# Fitting a minibinder to a DUF4488 protein

The surface in question belongs to a DUF4488 domain-containing protein from Bacteroides caccae. It consists mostly of strands, with hydrophobic side chains lying among polar and charged ones. A helical minibinder of 76 residues covers it.

Target sequence: MNKNIKASLEGVWQICTHVEPLGYGKFDIQTGPYMKILSSDKNFFNIHLAITDERAVITAMGTYAQTSDCTYVEKIFKSRTDPELTGADSKLKFEFISENLLQISYQLPGRSLPSKEIWVRVIQPNLKQPELFPQTL

Starting binder: MKEEIKKIAEEPIKKIKEKGLIPQAFFIKPLANPDYETYEEVIFGFKMALFAAKNSNDEKFIKVAESLLKRLKKLK

Folding the sequences together gives this model.
């Protein structure tokens, strides 16, 4: 476990649907259709990629600030998916699994368990769709 | 205003796709789907596209994103 990973929250991140350690610091990663952007001017943007419809939607946006070595806050300017969170602060825990792999944890109102997500740093969206199981039936 | 913004976004999306930058177009596409109701929301969303372009170090994408944001700021 890497205790002293020096990495920045700033970046373009894509949600991981599968992360498997391969050893020697390498990972097998599959991505999903959500992006998080944490910009250099301290704005955040959550994005849903509707790849088959060739659409993308900013689902939430606002500002962010790192508040400790393992926490940051998102101040929500607008949330489409959870409109009741508009104007609220979202407090998040984070950990770098590696320089380019970020784990985020948070507690949504009304949920009994915290949500956990792993995000991989990217240059552009990965639009590769997973091959479906044959649906011959 | 939504129609004006959609019109301003359509040409850059086409231009980026013609340049073979199809994944990058997804950072601009939110403006073609007018779910945001204020000028401030739209400008905020375009700051996303500019950062994504600069983060990519793709000069063609950066130029398109900078031009698009500049044009949107003039609408107000």
């Amino acid at each position: 476990m890497n205790k002293n990973i020096k990495a920045s929250l700033e970046g373009v991140w894509q949600i991981c649907t599968h992360v498997e350690p391969l050893g020697y610091g390498k990972f097998d990663i599959q991505t999903g259709p959500y992006m998080k952007i944490l910009s250099s001017d301290k704005n955040f943007f959550n994005i849903h990629l509707a790849i088959t419809d060739e659409r993308a939607v900013i689902t939430a946006m606002g500002t962010y600030a790192q508040t400790s070595d393992c926490t940051y806050v998102e101040k929500i300017f607008k949330s489409r998916t959870d409109p009741e969170l508009t104007g609220a602060d979202s407090k998040l825990k984070f950990e770098f699994i590696s320089e380019n792999l970020l784990q985020i944890s948070y507690q949504l109102p009304g949920r009994s368990l915290p949500s956990k997500e792993i995000w991989v740093r990217v240059i552009q969206p990965n639009l590769k769709q997973p091959e479906l199981f044959p649906q011959t039936l | 205003m939504k129609e004006e913004i959609k019109k301003i976004a359509e040409e850059p999306i086409k231009k980026i796709k013609e340049k073979g930058l199809i994944p990058q177009a997804f950072f601009i596409k939110p403006l073609a789907n007018p779910d945001y109701e204020t000028y401030e929301e739209v400008i905020f969303g375009f700051k996303m596209a500019l950062f994504a372009a600069k983060n990519s170090n793709d000069e063609k994408f950066i130029k398109v994103a900078e031009s698009l944001l500049k044009r949107l700021k003039k609408l107000k």

All structures and outcomes here are computed, and none is confirmed by experiment. Substitutions are always in the binder. Each mutant is made from, and compared with, the working design, meaning the best so far.

## Helix 2, the loop and their neighbours

Binder F26 lies against target L49, I51, E54, R55 and L127. Binder Y36 touches target I58, M61 and K78 and hydrogen-bonds to the I58 backbone. Do F26→W and Y36→W disrupt association?

Result: No, predicted association is about the same, and neither substitution is kept. W26 also reaches target A50 and A56, while W36 has no stable partner. A gain may offset a loss, or both may matter little.

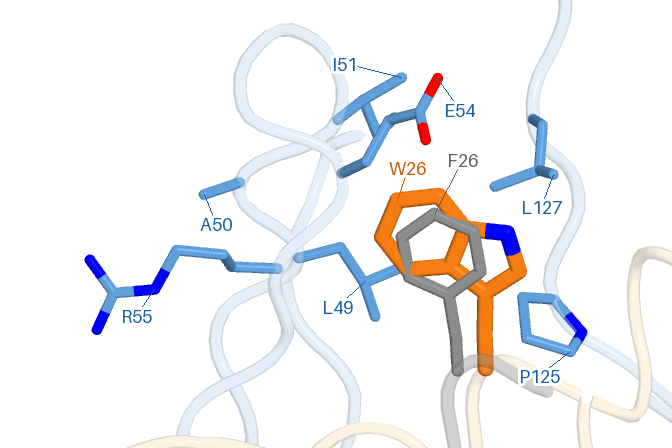
F26→W, with the old side chain gray, the new one orange and target residues, including L49, I51 and R55, blue. Only one of the repeated predictions is pictured each time, with dashes for its possible hydrogen bonds; the text follows the consensus of the predictions, so the two can differ.

Binder F44, in helix 3, rests on target N43, F45, M61, G62 and F77. Is a mutant combining F44→L with F26→A, beside target L49 and I51, a poorer binder?

Result: Yes, it is predicted to be poorer. L44 keeps only target M61 and F77, while A26 touches target R55 and forms a backbone hydrogen bond with A56. Reduced hydrophobic burial at either site could be responsible.

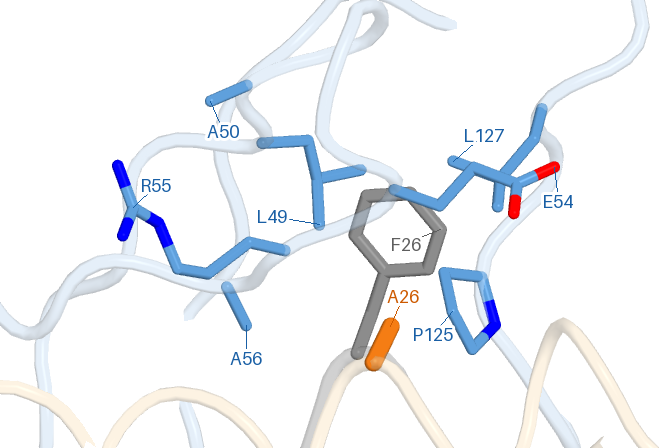
F26→A near target L49, R55 and A56.

Binder K19 has no stable target contact, whereas F26 covers target L49 and I51, and Y36 meets target I58. True or false: K19→I, F26→Y and Y36→E would cost binding.

Result: True, the predicted loss is large. The binder cannot be placed reliably, so contacts offer no explanation and no single substitution can be blamed.

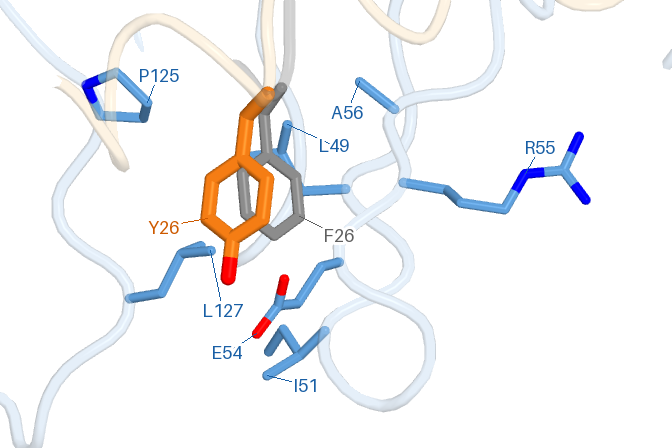
F26→Y beside target L49, I51 and E54.

Binder P23 touches target Q124 and L127, and binder P30 touches target A56 and I58. In helix 3, F51 sits against target E10, G11, V12, I37, S39 and S40. Could P23→I, P30→L and F51→N boost binding?

Result: No, computed binding falls sharply, leaving no dependable pose. Small, polar asparagine may be a poor stand-in for the ring, though replacing the prolines could also matter.

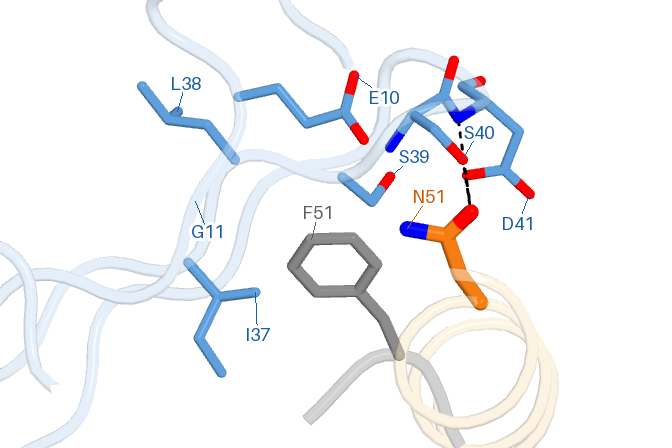
F51→N near target G11, I37 and S39.

Binder Q24 hydrogen-bonds to target Q124, while binder G45 grazes target F45, I58 and M61. Does the mutant with Q24→T and G45→V lose or gain affinity?

Result: It loses much of its predicted affinity. T24 has no lasting contact, V45 presses on target I58, and binder F27 leaves target V12. Valine may crowd a spot where glycine lets helix 3 approach closely.

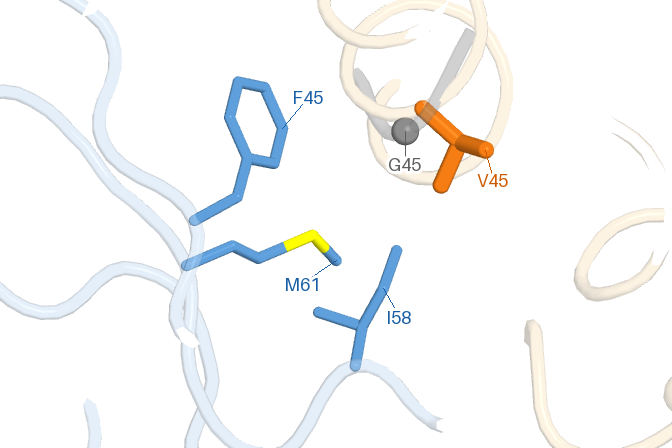
G45→V facing target F45, I58 and M61.

Binder P34, in the loop, has no regular partner, while F26 occupies the patch around target L49 and I51. Do F26→Y and P34→S disrupt association?

Result: No, predicted association improves, and this mutant becomes the working design. The pose shifts, with Y26 now against target Q124. Binder S34 and the P30 backbone both hydrogen-bond to the backbone of target A56, and binder K29 replaces K17 in a salt bridge with target E54. Serine's hydroxyl plausibly helps secure the strand, although its effect is not isolated.

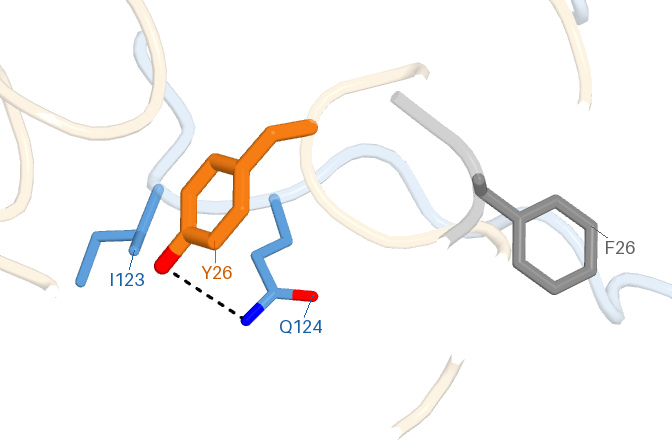
F26→Y near target I123 and Q124, with the old binder laid onto the new pose.

## Helix 3 across the strands

Binder E41 touches target I58 and M61 and forms salt bridges with K78 and R80. Binder F51 covers target V12 and I37. Do E41→N and F51→L make a poorer binder?

Result: Yes, a far poorer one in the prediction, with no trustworthy placement. Losing the charge, the flat aromatic surface or both may account for it.

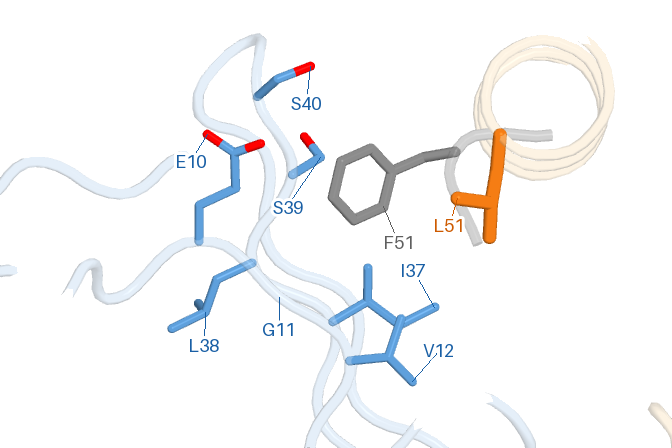
F51→L laid onto the earlier pose, near target G11, V12 and I37.

Binder F44 now lies on target N43, F44, F45, M61 and G62, with binder F51 over target G11 and V12. True or false: F44→E and F51→Y would cost binding.

Result: True, modelled binding drops steeply and the pose is uncertain. Burying a carboxylate against target F45 and M61 is probably costly, and the tyrosine may add to the penalty.

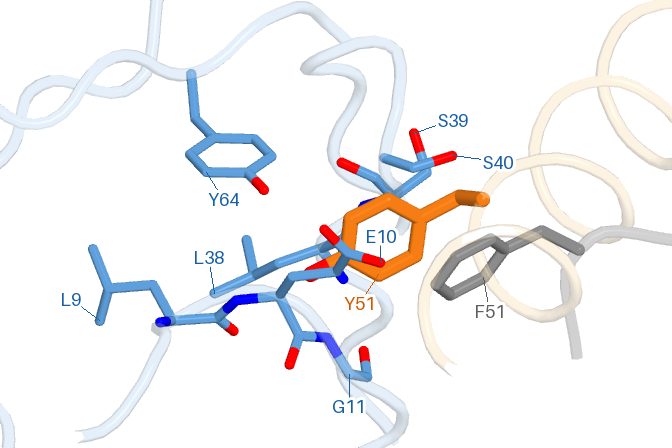
F51→Y laid onto the earlier pose, near target E10, G11 and S39.

Could F44→A and F51→Q, replacing those same rings over target F45 and V12 respectively, strengthen binding?

Result: No, binding is expected to weaken greatly, and no reliable pose emerges. Presumably alanine is too short, or glutamine too polar, to replace the lost packing.

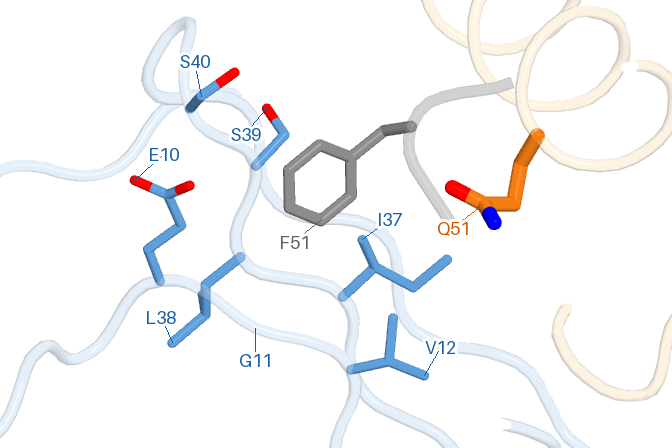
F51→Q laid onto the earlier pose, beside target V12, I37 and S39.

Binder S34 hydrogen-bonds to the backbone of target A56, and binder F51 touches target G11 and I37. With S34→Y and F51→Y, is affinity lost or gained?

Result: Much predicted affinity is lost, and the binder's position is unresolved. Tyrosine may be too bulky to reproduce serine's bond, or its hydroxyl may fit badly at position 51.

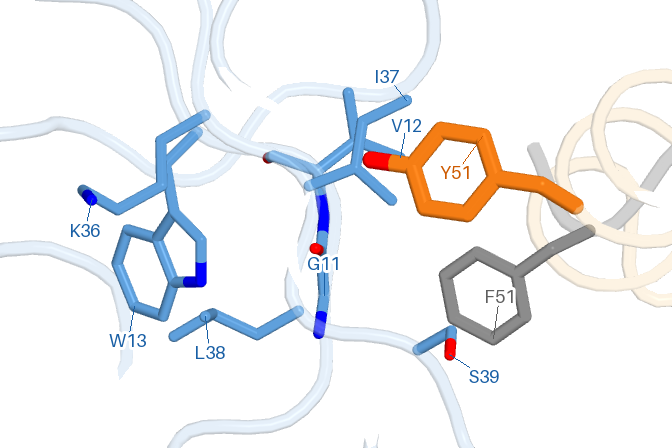
F51→Y laid onto the earlier pose, beside target V12, W13 and I37.

Binder E37, in the loop, forms a salt bridge with target K78, while binder F44 spans target F45 and M61. Do E37→Q and F44→V disrupt association?

Result: Yes, predicted association is severely disrupted. In a shifted pose, Q37 only brushes target K78 and V44 retains just target M61. Valine seems to lack the ring's reach, and a neutral amide cannot preserve the charge pair.

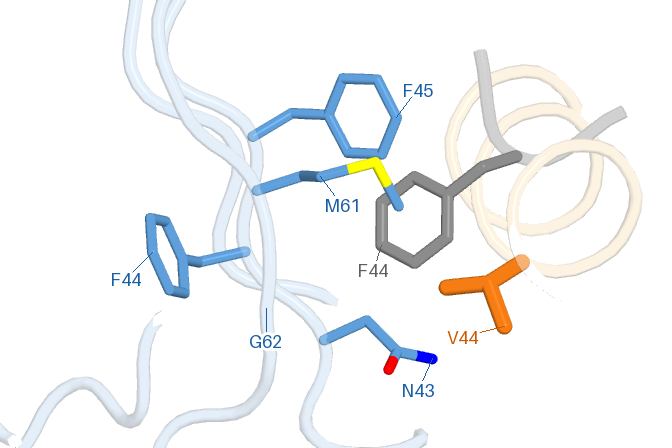
F44→V facing target N43, F45 and M61.

Binder E41 pairs with target K78 and R80, and binder F51 rests on target V12 and I37. Is the mutant with E41→H and F51→V a poorer binder?

Result: Yes, it is computed to be much poorer, without a credible pose. Histidine offers no negative charge and valine covers less surface than phenylalanine, so either could contribute.

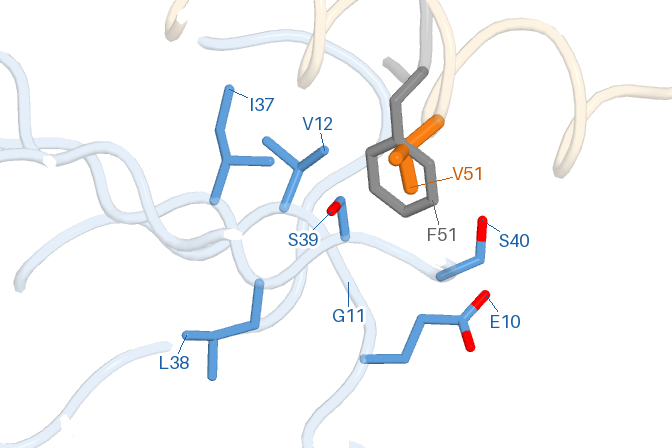
F51→V laid onto the earlier pose, near target G11, V12 and S40.

Binder Q24 now hydrogen-bonds to target E54, and binder M48 reaches target I37, S39, N43 and F45. True or false: Q24→F and M48→T would cost binding.

Result: True, and the predicted cost is large. F24 finds no stable partner, and T48 keeps only target I37 and F45. The binder moves, breaking the backbone bond between its P30 and target A56. Methionine's long, flexible chain may fill this site better than threonine can.

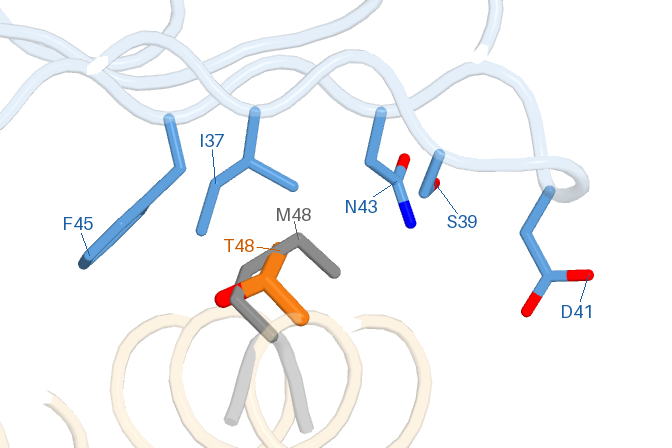
M48→T near target I37, N43 and F45.

## The faces of helices 2 and 3

Binder P30 touches target R55 and A56, binder Q24 bonds to target E54, and binder E41 bridges target K78 and R80. Could Q24→A, P30→F and E41→D boost binding?

Result: Yes, predicted binding improves, and all three enter the working design. F30 keeps the backbone bond to target A56 and extends over L49, I51 and E54, the patch that binder F26 once covered. A24 has no lasting contact. D41 retains the bridge to target K78, while binder D35 and E37 pick up target R80. Binder F27 loses some packing. Covering the hydrophobic patch again is a plausible source of the gain, but the three effects cannot be separated.

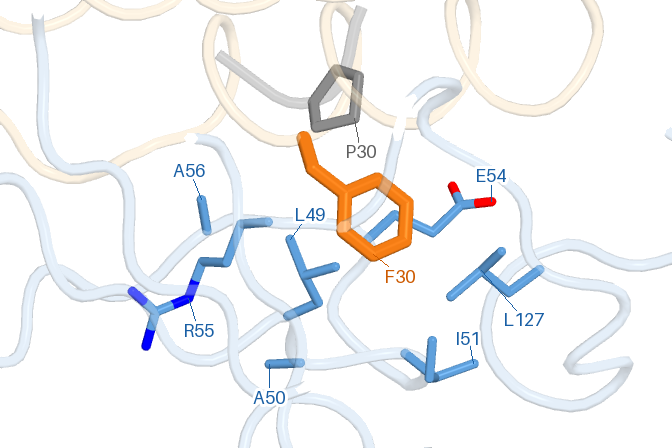
P30→F beside target L49, I51 and A56.

Binder F30 covers target L49 and I51, binder D41 pairs with target K78, and binder F44 lies on target F45 and M61. Do F30→N, D41→N and F44→E lower or raise affinity?

Result: They lower predicted affinity greatly, and no pose can be trusted. Removing both rings and moving a negative charge onto a largely nonpolar patch probably spoils the chemical match.

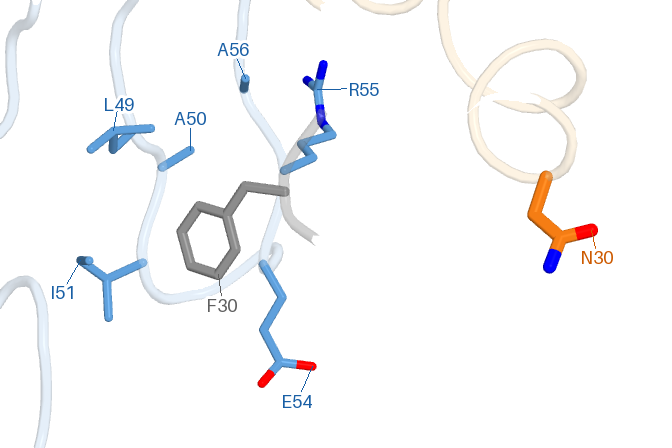
F30→N laid onto the earlier pose, near target L49, I51 and R55.

Do F30→N and F44→Q, replacing the rings on target I51 and M61 respectively, disrupt association?

Result: Yes, modelled association weakens. N30 keeps the backbone bond to target A56 but loses L49 and I51, and Q44 merely skims target F45 and M61. The loss is milder than in the previous mutant, perhaps because binder D41 remains and position 44 stays uncharged.

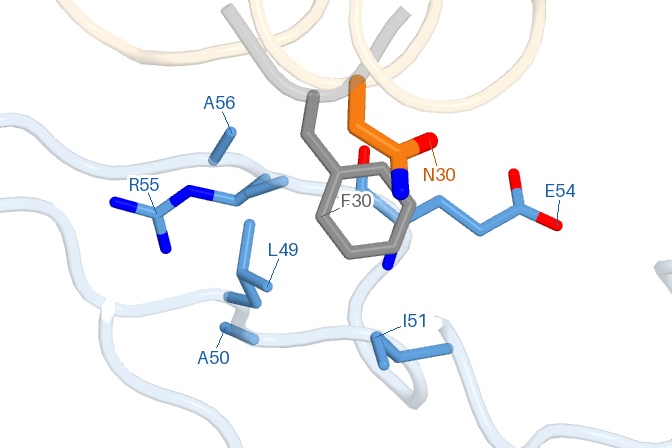
F30→N beside target E54, R55 and A56.

Binder F27 rests on target M35, and binder A52 lightly touches target V12. Do F27→G and A52→I make a poorer binder?

Result: Yes, a far poorer one by prediction. G27 only grazes target L127, I52 scarcely meets target V12 and I123, and binder L31, D35 and Y36 lose contacts. Glycine may leave a gap and loosen helix 2, although isoleucine's bulk could also interfere.

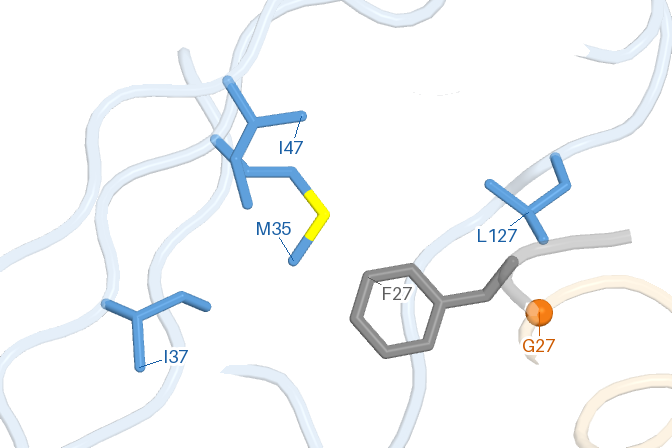
F27→G near target M35, I37 and L127.

## The whole interface

The best design carries Q24→A, F26→Y, P30→F, P34→S and E41→D. Its interface is modelled with confidence, and it is predicted to bind far better than the start.

Final binder: MKEEIKKIAEEPIKKIKEKGLIPAAYFIKFLANSDYETYEDVIFGFKMALFAAKNSNDEKFIKVAESLLKRLKKLK

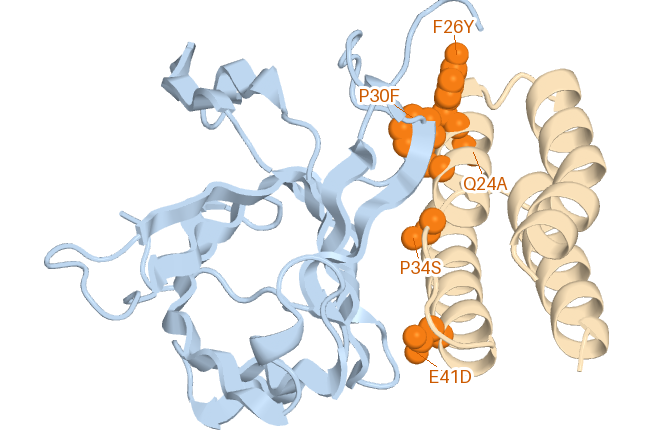
The final complex, with the target pale blue, the binder pale orange and side chains that differ from the start as orange spheres.

Because substitutions come in groups, preferences at single positions are inferences. The predictions favor a row of large hydrophobic side chains on helix 3: binder F44 over target F45 and M61, M48 over target I37 and F45, and F51 over target G11, V12 and I37. On helix 2 they favor F27 against target M35 and F30 against target L49 and I51.

Around this core, they favor a small hydrogen-bond donor at binder position 34 for the target A56 backbone, and acidic residues at binder positions 35, 37 and 41 facing target K78 and R80. They argue against shrinking the core side chains or making them polar, neutralizing the acidic edge, and adding bulk at binder G45.